The starting design is an antibody Fv set against the helices and C-terminal tail of small ribosomal subunit protein uS15 from Roseiflexus castenholzii.

Target: MALEKDEKTAIITDYQIHSSDTGSPQVQVALLTERINGLIEHLKVHPHDHHSRRGLLKLVGRRRRLLAYLASKDKDAYRKLIDSLGLRR

Starting Fv: VH: EVQLVQSGAEVKKPGASVKVSCKASGYISIRQSMHWVRQAPGQGLEWIGYILPYKGKATYRRKFQGRVTMTADTSTSTVYMELSSLRSEDTAVYYCARTWGGVAGGGFAYWGQGTLVTVSS VL: DVQVTQSPSSLSASVGDRVTITCRSSQSHKEIFGKDDLSWYLHKPGKAPQLLIYEASTRASGVPDRFSGSGSGTDFTLTISSLQPEDFATYYCQQDYGNSITFGQGTKVEIK

Modelled complex:
Amino acid sequence: MALEKDEKTAIITDYQIHSSDTGSPQVQVALLTERINGLIEHLKVHPHDHHSRRGLLKLVGRRRRLLAYLASKDKDAYRKLIDSLGLRR
Amino acid sequence: EVQLVQSGAEVKKPGASVKVSCKASGYISIRQSMHWVRQAPGQGLEWIGYILPYKGKATYRRKFQGRVTMTADTSTSTVYMELSSLRSEDTAVYYCARTWGGVAGGGFAYWGQGTLVTVSS
Amino acid sequence: DVQVTQSPSSLSASVGDRVTITCRSSQSHKEIFGKDDLSWYLHKPGKAPQLLIYEASTRASGVPDRFSGSGSGTDFTLTISSLQPEDFATYYCQQDYGNSITFGQGTKVEIK
Repeated sequence: MALEKDEKTAIITDYQIHSSDTGSPQVQVALLTERINGLIEHLKVHPHDHHSRRGLLKLVGRRRRLLAYLASKDKDAYRKLIDSLGLRR
Repeated sequence: EVQLVQSGAEVKKPGASVKVSCKASGYISIRQSMHWVRQAPGQGLEWIGYILPYKGKATYRRKFQGRVTMTADTSTSTVYMELSSLRSEDTAVYYCARTWGGVAGGGFAYWGQGTLVTVSS
Repeated sequence: DVQVTQSPSSLSASVGDRVTITCRSSQSHKEIFGKDDLSWYLHKPGKAPQLLIYEASTRASGVPDRFSGSGSGTDFTLTISSLQPEDFATYYCQQDYGNSITFGQGTKVEIK
């Protein structure tokens, strides 16, 4: 599920690590999480939409890799991000 | 930290309506569903339904269809549940709840503190 | 209509006892990644429910090792290997069917 421009801007504002940040792991994980949320809710109603299911798997994999990267580089930033987003390990 | 903070206790007469709020602090997903669950005195947990805040679209358990309305105000990170035509059996503690961010099948990891609604004549 | 039945409805136990609670669903449901969409909760009066187990057998973060979940399909079990004083509570299973959710009727675990 693609994000609307207003949704993307609100998420970037909430998770940017400085005022010009649009691409940090924190911002990327936050954007991915909202897209993933949308696909999960869609698939609850449309369980046979295998195209969307494949797209969801790709996003989950990308988010996992970014989180692993962040955890390896800055464990405190990783923990703050997962707490803020309400993610499980 | 994700926290869900609900409005305070309500006392209502039969036939009235009640509107309970649930405000999220911390991360506010507009794409993630928010669920409502209640527990009447001496009874188990009962699921009422959920709302998708970004679409304002809700799904209700059949038992509540026609009496419950869920709405969202994404600018204040608040969802609402309104139950109309109240009866004494609607006396319960009402909870908002949601799962972890971006997880299928995760169960309700986050719960509001609960709102006691008492319906008495 | 999907029904979820817990057994027993109540039990009395002592600190240190092994406690087993079962949950049977009238239908099987797996979430979008093929895992059983069955969760277990602990609930005490005056407090919100606490998630213990999700996806039938996965322990939620911060939940002690004495709690374990097992089963698949329609038959599920919560086990408390050595009951502690803080474990006296009512336990609920929950089946998620994607667009609807059903809780079991609850199992009250009381001090003997």

All structures and outcomes here are computed predictions, untested by experiment. Numbering is sequential along each chain. Binder residues are marked HC (heavy chain) or LC (light chain), and unmarked residues are the target's.

CDR-H1 lies along the helix bearing E34, N37 and E41, CDR-H3 meets the tail from G86 to R88, and CDR-L1 covers I40, L56 and L57. Each variant is compared with the template, the best design so far.

The first variant combines HC S29->K, HC W100->L and HC Y110->W. The serine hydrogen-bonds to E34 and N37, the tryptophan lies across G86, L87 and R88, and the tyrosine touches G86. Introducing these mutations sharply lowers predicted affinity. The binder cannot be placed reliably, and no single mutation can be blamed.

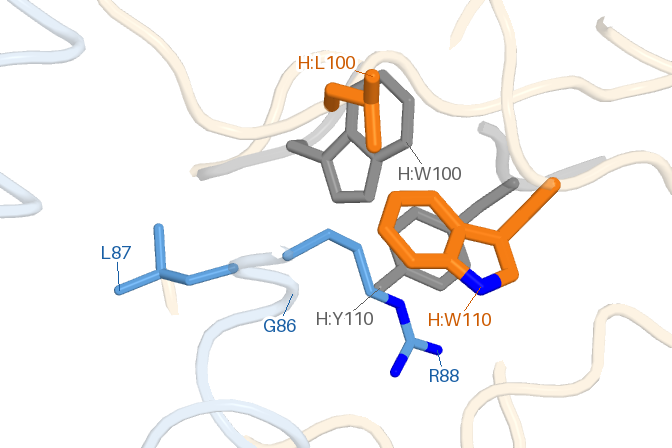
HC W100->L and HC Y110->W beside G86, L87 and R88, with old side chains gray, new ones orange and target residues blue. Each close-up shows one of several predicted models, with close polar atoms joined by dashes; only those that persist from model to model count as bonds in the text.

HC R31->Y replaces an arginine that forms a salt bridge with E7 and rests against L3, E34, N37 and G38. With it, the modelled hold on the target probably loosens. Tyrosine keeps that packing and reaches M1, but loses the salt bridge, a plausible cost.

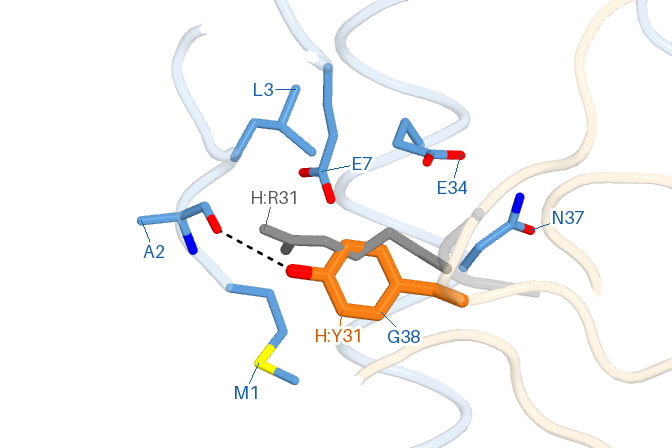
HC R31->Y among M1, L3, E7 and E34.

HC R31->Y now comes with HC G101->A and HC V103->D. The glycine bonds to G86 backbone to backbone, and the valine leans on R88. Little effect on affinity is expected, and the template stays. Tyrosine hydrogen-bonds to E7, alanine keeps the backbone bond, and aspartate pairs with R88. Gains and losses may cancel.

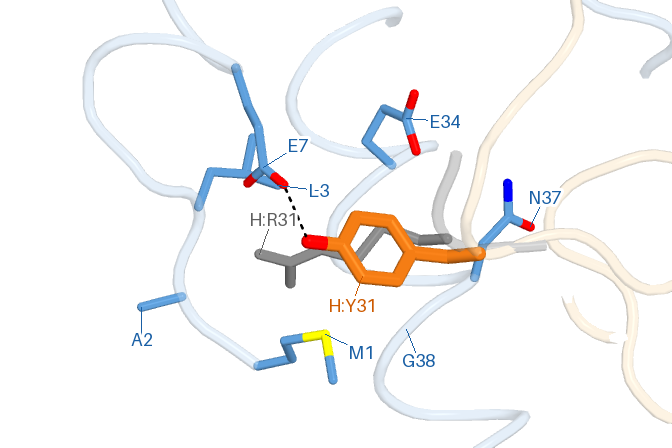
HC R31->Y with M1, E7, N37 and G38.

HC S33->E alters a serine that hydrogen-bonds to E41 through both backbone and side chain. Carrying it, the modelled complex is probably less stable than the template. Glutamate forms a salt bridge with K44 but gives up both bonds, and its charge may sit poorly near E41.

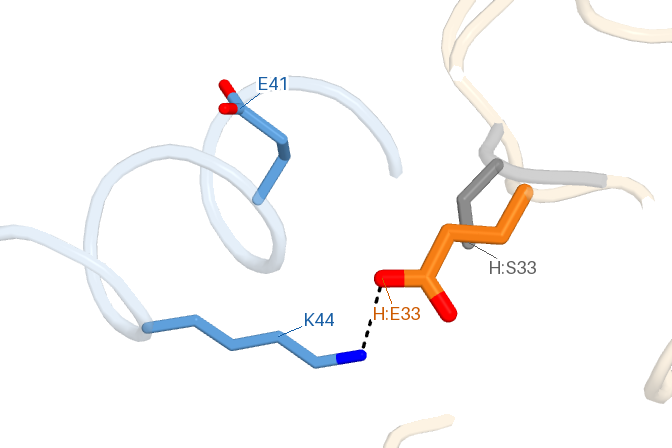
HC S33->E beside E41 and K44.

The next variant joins HC S29->L, HC S33->Y and HC W100->E, replacing the serines bonded to E34, N37 and E41 and the tryptophan on the tail. With these applied, predicted binding is probably reduced. Leucine meets T33, E34 and L85, tyrosine only grazes E41 and K44, and glutamate pairs with R88. Losing the serines' hydrogen bonds may outweigh the new salt bridge, though the effects cannot be separated.

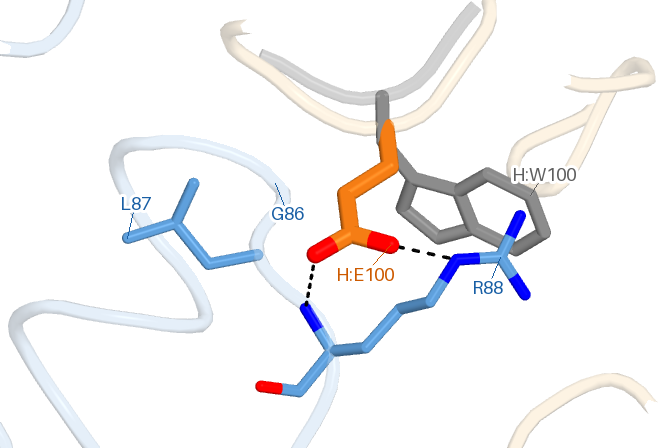
HC W100->E against G86, L87 and R88.

HC R31->Y and HC G101->A return with HC V103->S, at the positions contacting E7, G86 and R88 respectively. Predicted binding holds about level, and the template is kept. Tyrosine loses E7, alanine retains G86, and serine just brushes I40, K44 and R88. Since serine and aspartate fare alike in this combination, the contacts do not explain what offsets the tyrosine's probable cost.

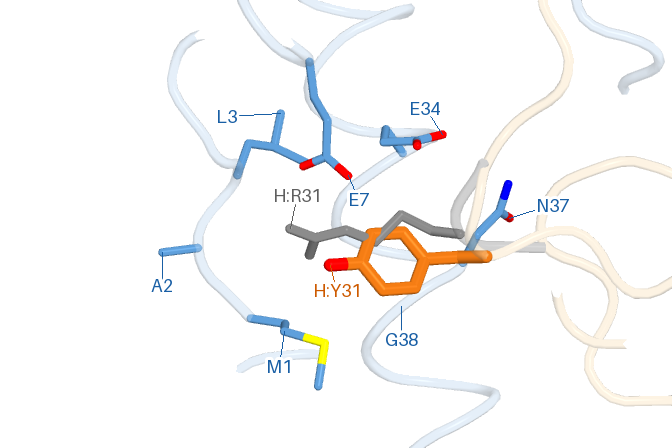
HC R31->Y near M1, E34, N37 and G38.

HC V103->D alone replaces the valine lying against R88. Introducing it raises predicted affinity, and this variant becomes the template. Aspartate makes a salt bridge with R88, and elsewhere HC Y54 gains a hydrogen bond to E4. A complementary charge likely suits this arginine better than nonpolar contact does.

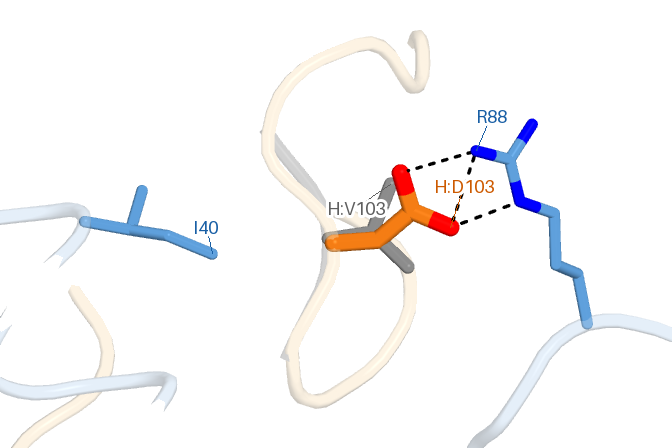
HC V103->D with I40 and R88.

HC G101->E adds a side chain where the backbone bonds to G86. With it, the computed grip on the target is essentially unchanged, so the template stands. Glutamate keeps that bond, hydrogen-bonds to N37 and touches L85, while HC I30 loses E7 and E34, perhaps an even trade.

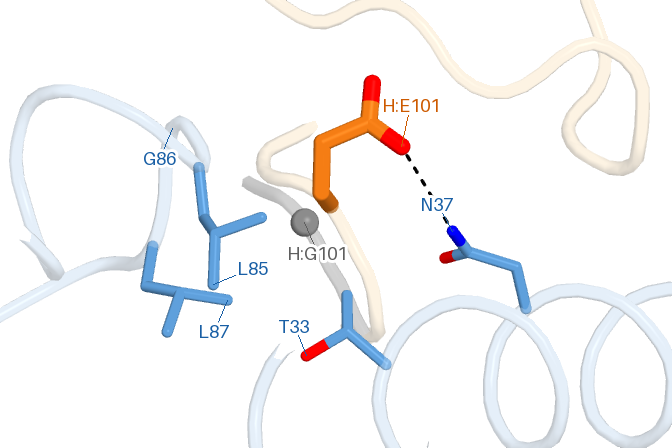
HC G101->E among N37, L85 and G86.

LC E55->D shortens an acidic side chain paired with R88. No appreciable effect on affinity is expected, and the mutation is not carried forward. The salt bridge survives, suggesting that either length can deliver the charge.

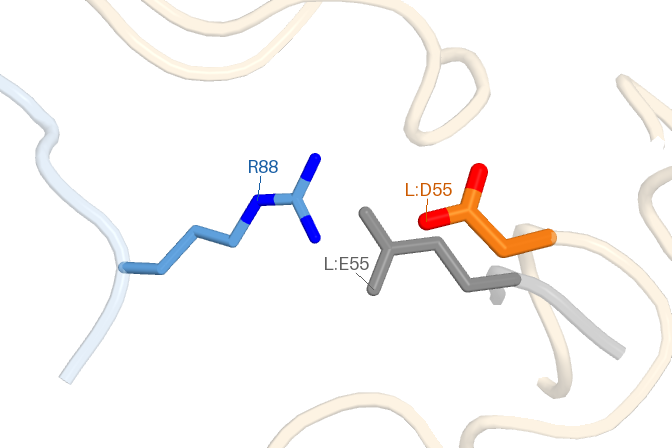
LC E55->D beside R88.

HC L52->H replaces a CDR-H2 leucine resting on E41. Carrying it, the modelled complex appears far less stable than the template. Histidine still touches E41 and even hydrogen-bonds to it, so the local contacts do not explain the drop. Partly burying a polar ring may be costly, and elsewhere HC E1 comes close to the like-charged D83.

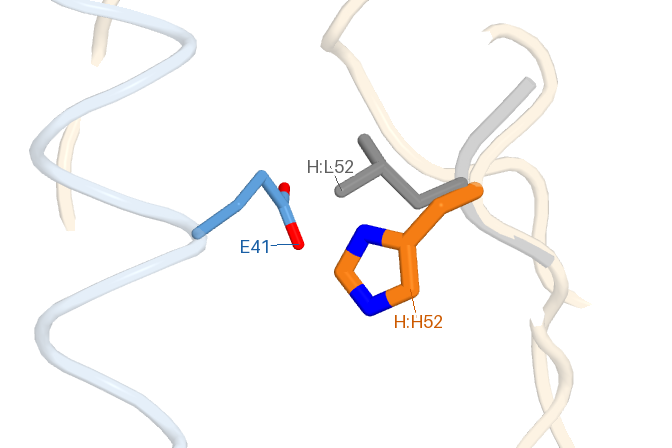
HC L52->H beside E41.

LC G98->Y puts a ring on a CDR-L3 glycine that scarcely reaches K44. With it applied, predicted binding is greatly reduced. No dependable placement of the binder emerges, so new contacts cannot be read. The loop may lack room for tyrosine or need glycine's backbone freedom.

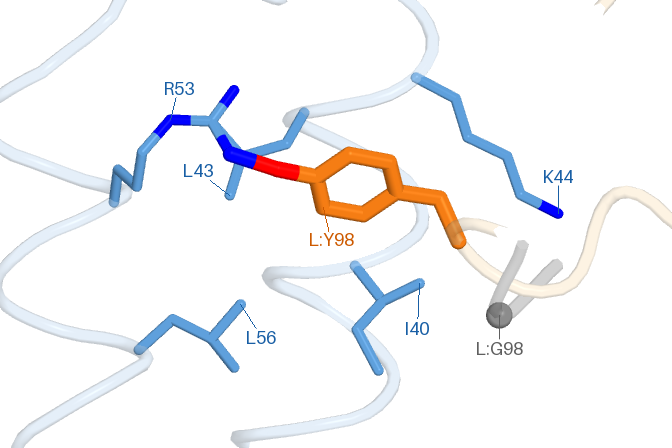
LC G98->Y near I40, L43 and K44, with the old binder laid onto the new pose.

HC A104->I enlarges a CDR-H3 alanine that touches I40. Predicted binding improves, and the mutation joins HC V103->D in the template. Isoleucine reaches both I40 and L56 and its backbone bonds to R88, although LC I32 loses I40. The branched side chain probably fills this hydrophobic patch more fully.

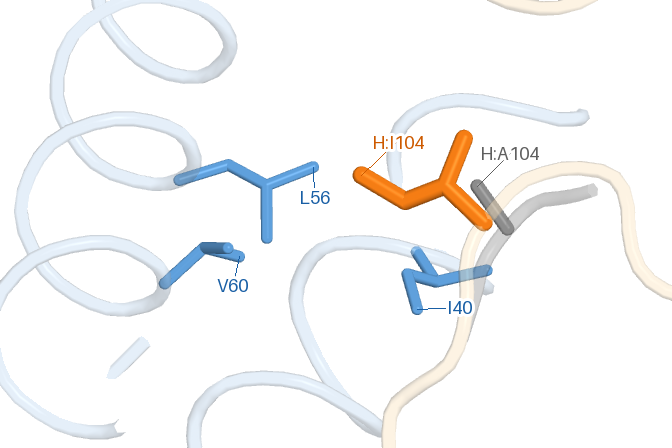
HC A104->I with I40, L56 and V60.

HC L52->I, HC G101->A and LC D37->T come together. The leucine rests on E41, the glycine's backbone bonds to R63 and G86, and the aspartate has no lasting target contact. Introducing the three raises predicted affinity, and all enter the template. Each new residue keeps its predecessor's contacts, or lack of them, so the gain is unexplained and cannot be assigned to one mutation.

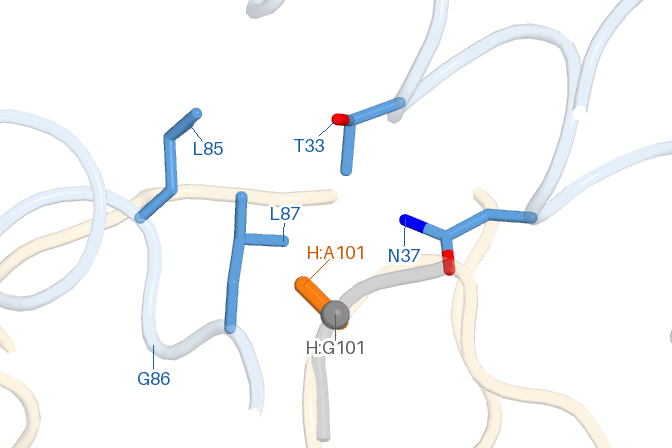
HC G101->A among N37, L85 and G86.

HC R31->V removes the arginine that pairs with E7 and lies against L3, E34, N37 and G38. With it, the predicted hold loosens, and the template stays. Valine keeps the packing on E34, N37 and G38 but reaches neither L3 nor E7. As with tyrosine, the missing salt bridge is a likely cost.

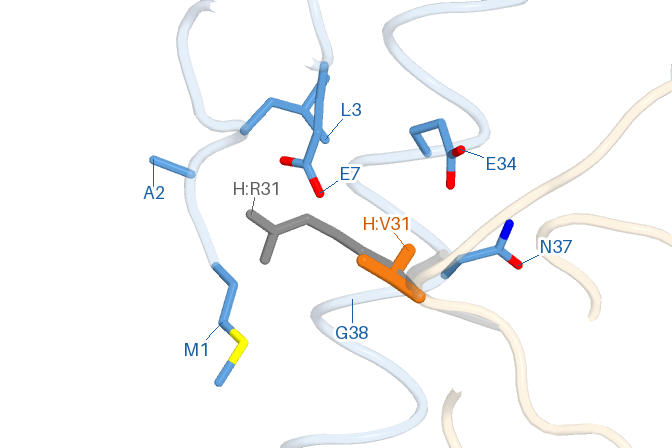
HC R31->V among L3, E7, E34 and N37.

The best design carries HC L52->I, HC G101->A, HC V103->D, HC A104->I and LC D37->T. It is predicted to bind far better than the start, with a confidently modelled interface.

Final Fv: VH: EVQLVQSGAEVKKPGASVKVSCKASGYISIRQSMHWVRQAPGQGLEWIGYIIPYKGKATYRRKFQGRVTMTADTSTSTVYMELSSLRSEDTAVYYCARTWAGDIGGGFAYWGQGTLVTVSS VL: DVQVTQSPSSLSASVGDRVTITCRSSQSHKEIFGKDTLSWYLHKPGKAPQLLIYEASTRASGVPDRFSGSGSGTDFTLTISSLQPEDFATYYCQQDYGNSITFGQGTKVEIK

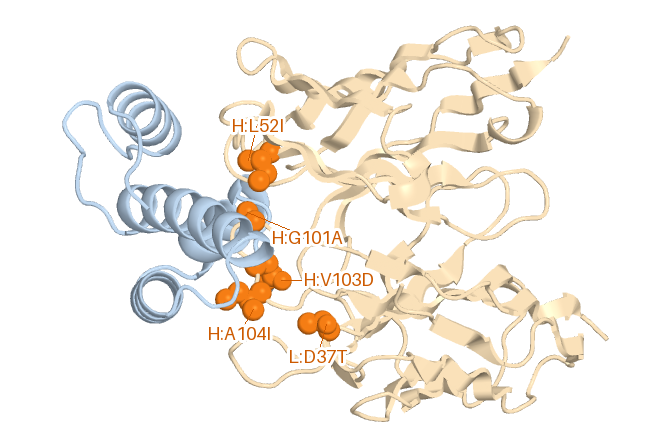
The whole final complex, target pale blue and binder pale orange, with side chains that differ from the start as orange spheres.

At the target's tail, the predictions favor acidic side chains at HC 103 and LC 55 around R88, with HC W100 retained alongside and the CDR-H3 backbone bonded to G86 and R63. They favor nonpolar cover for I40, L56, L57 and V60, supplied by isoleucine at HC 104 together with LC I32 and LC F33. On the polar face, they favor arginine at HC 31 for E7, small hydrogen-bonding side chains at HC 33 and perhaps HC 29, and an aliphatic residue at HC 52 against E41.

They argue against histidine at HC 52, tyrosine at LC 98, removing the charge at HC 31, and probably glutamate at HC 33. An added hydrogen bond or salt bridge does not by itself ensure better predicted binding, especially when existing bonds are lost to make it.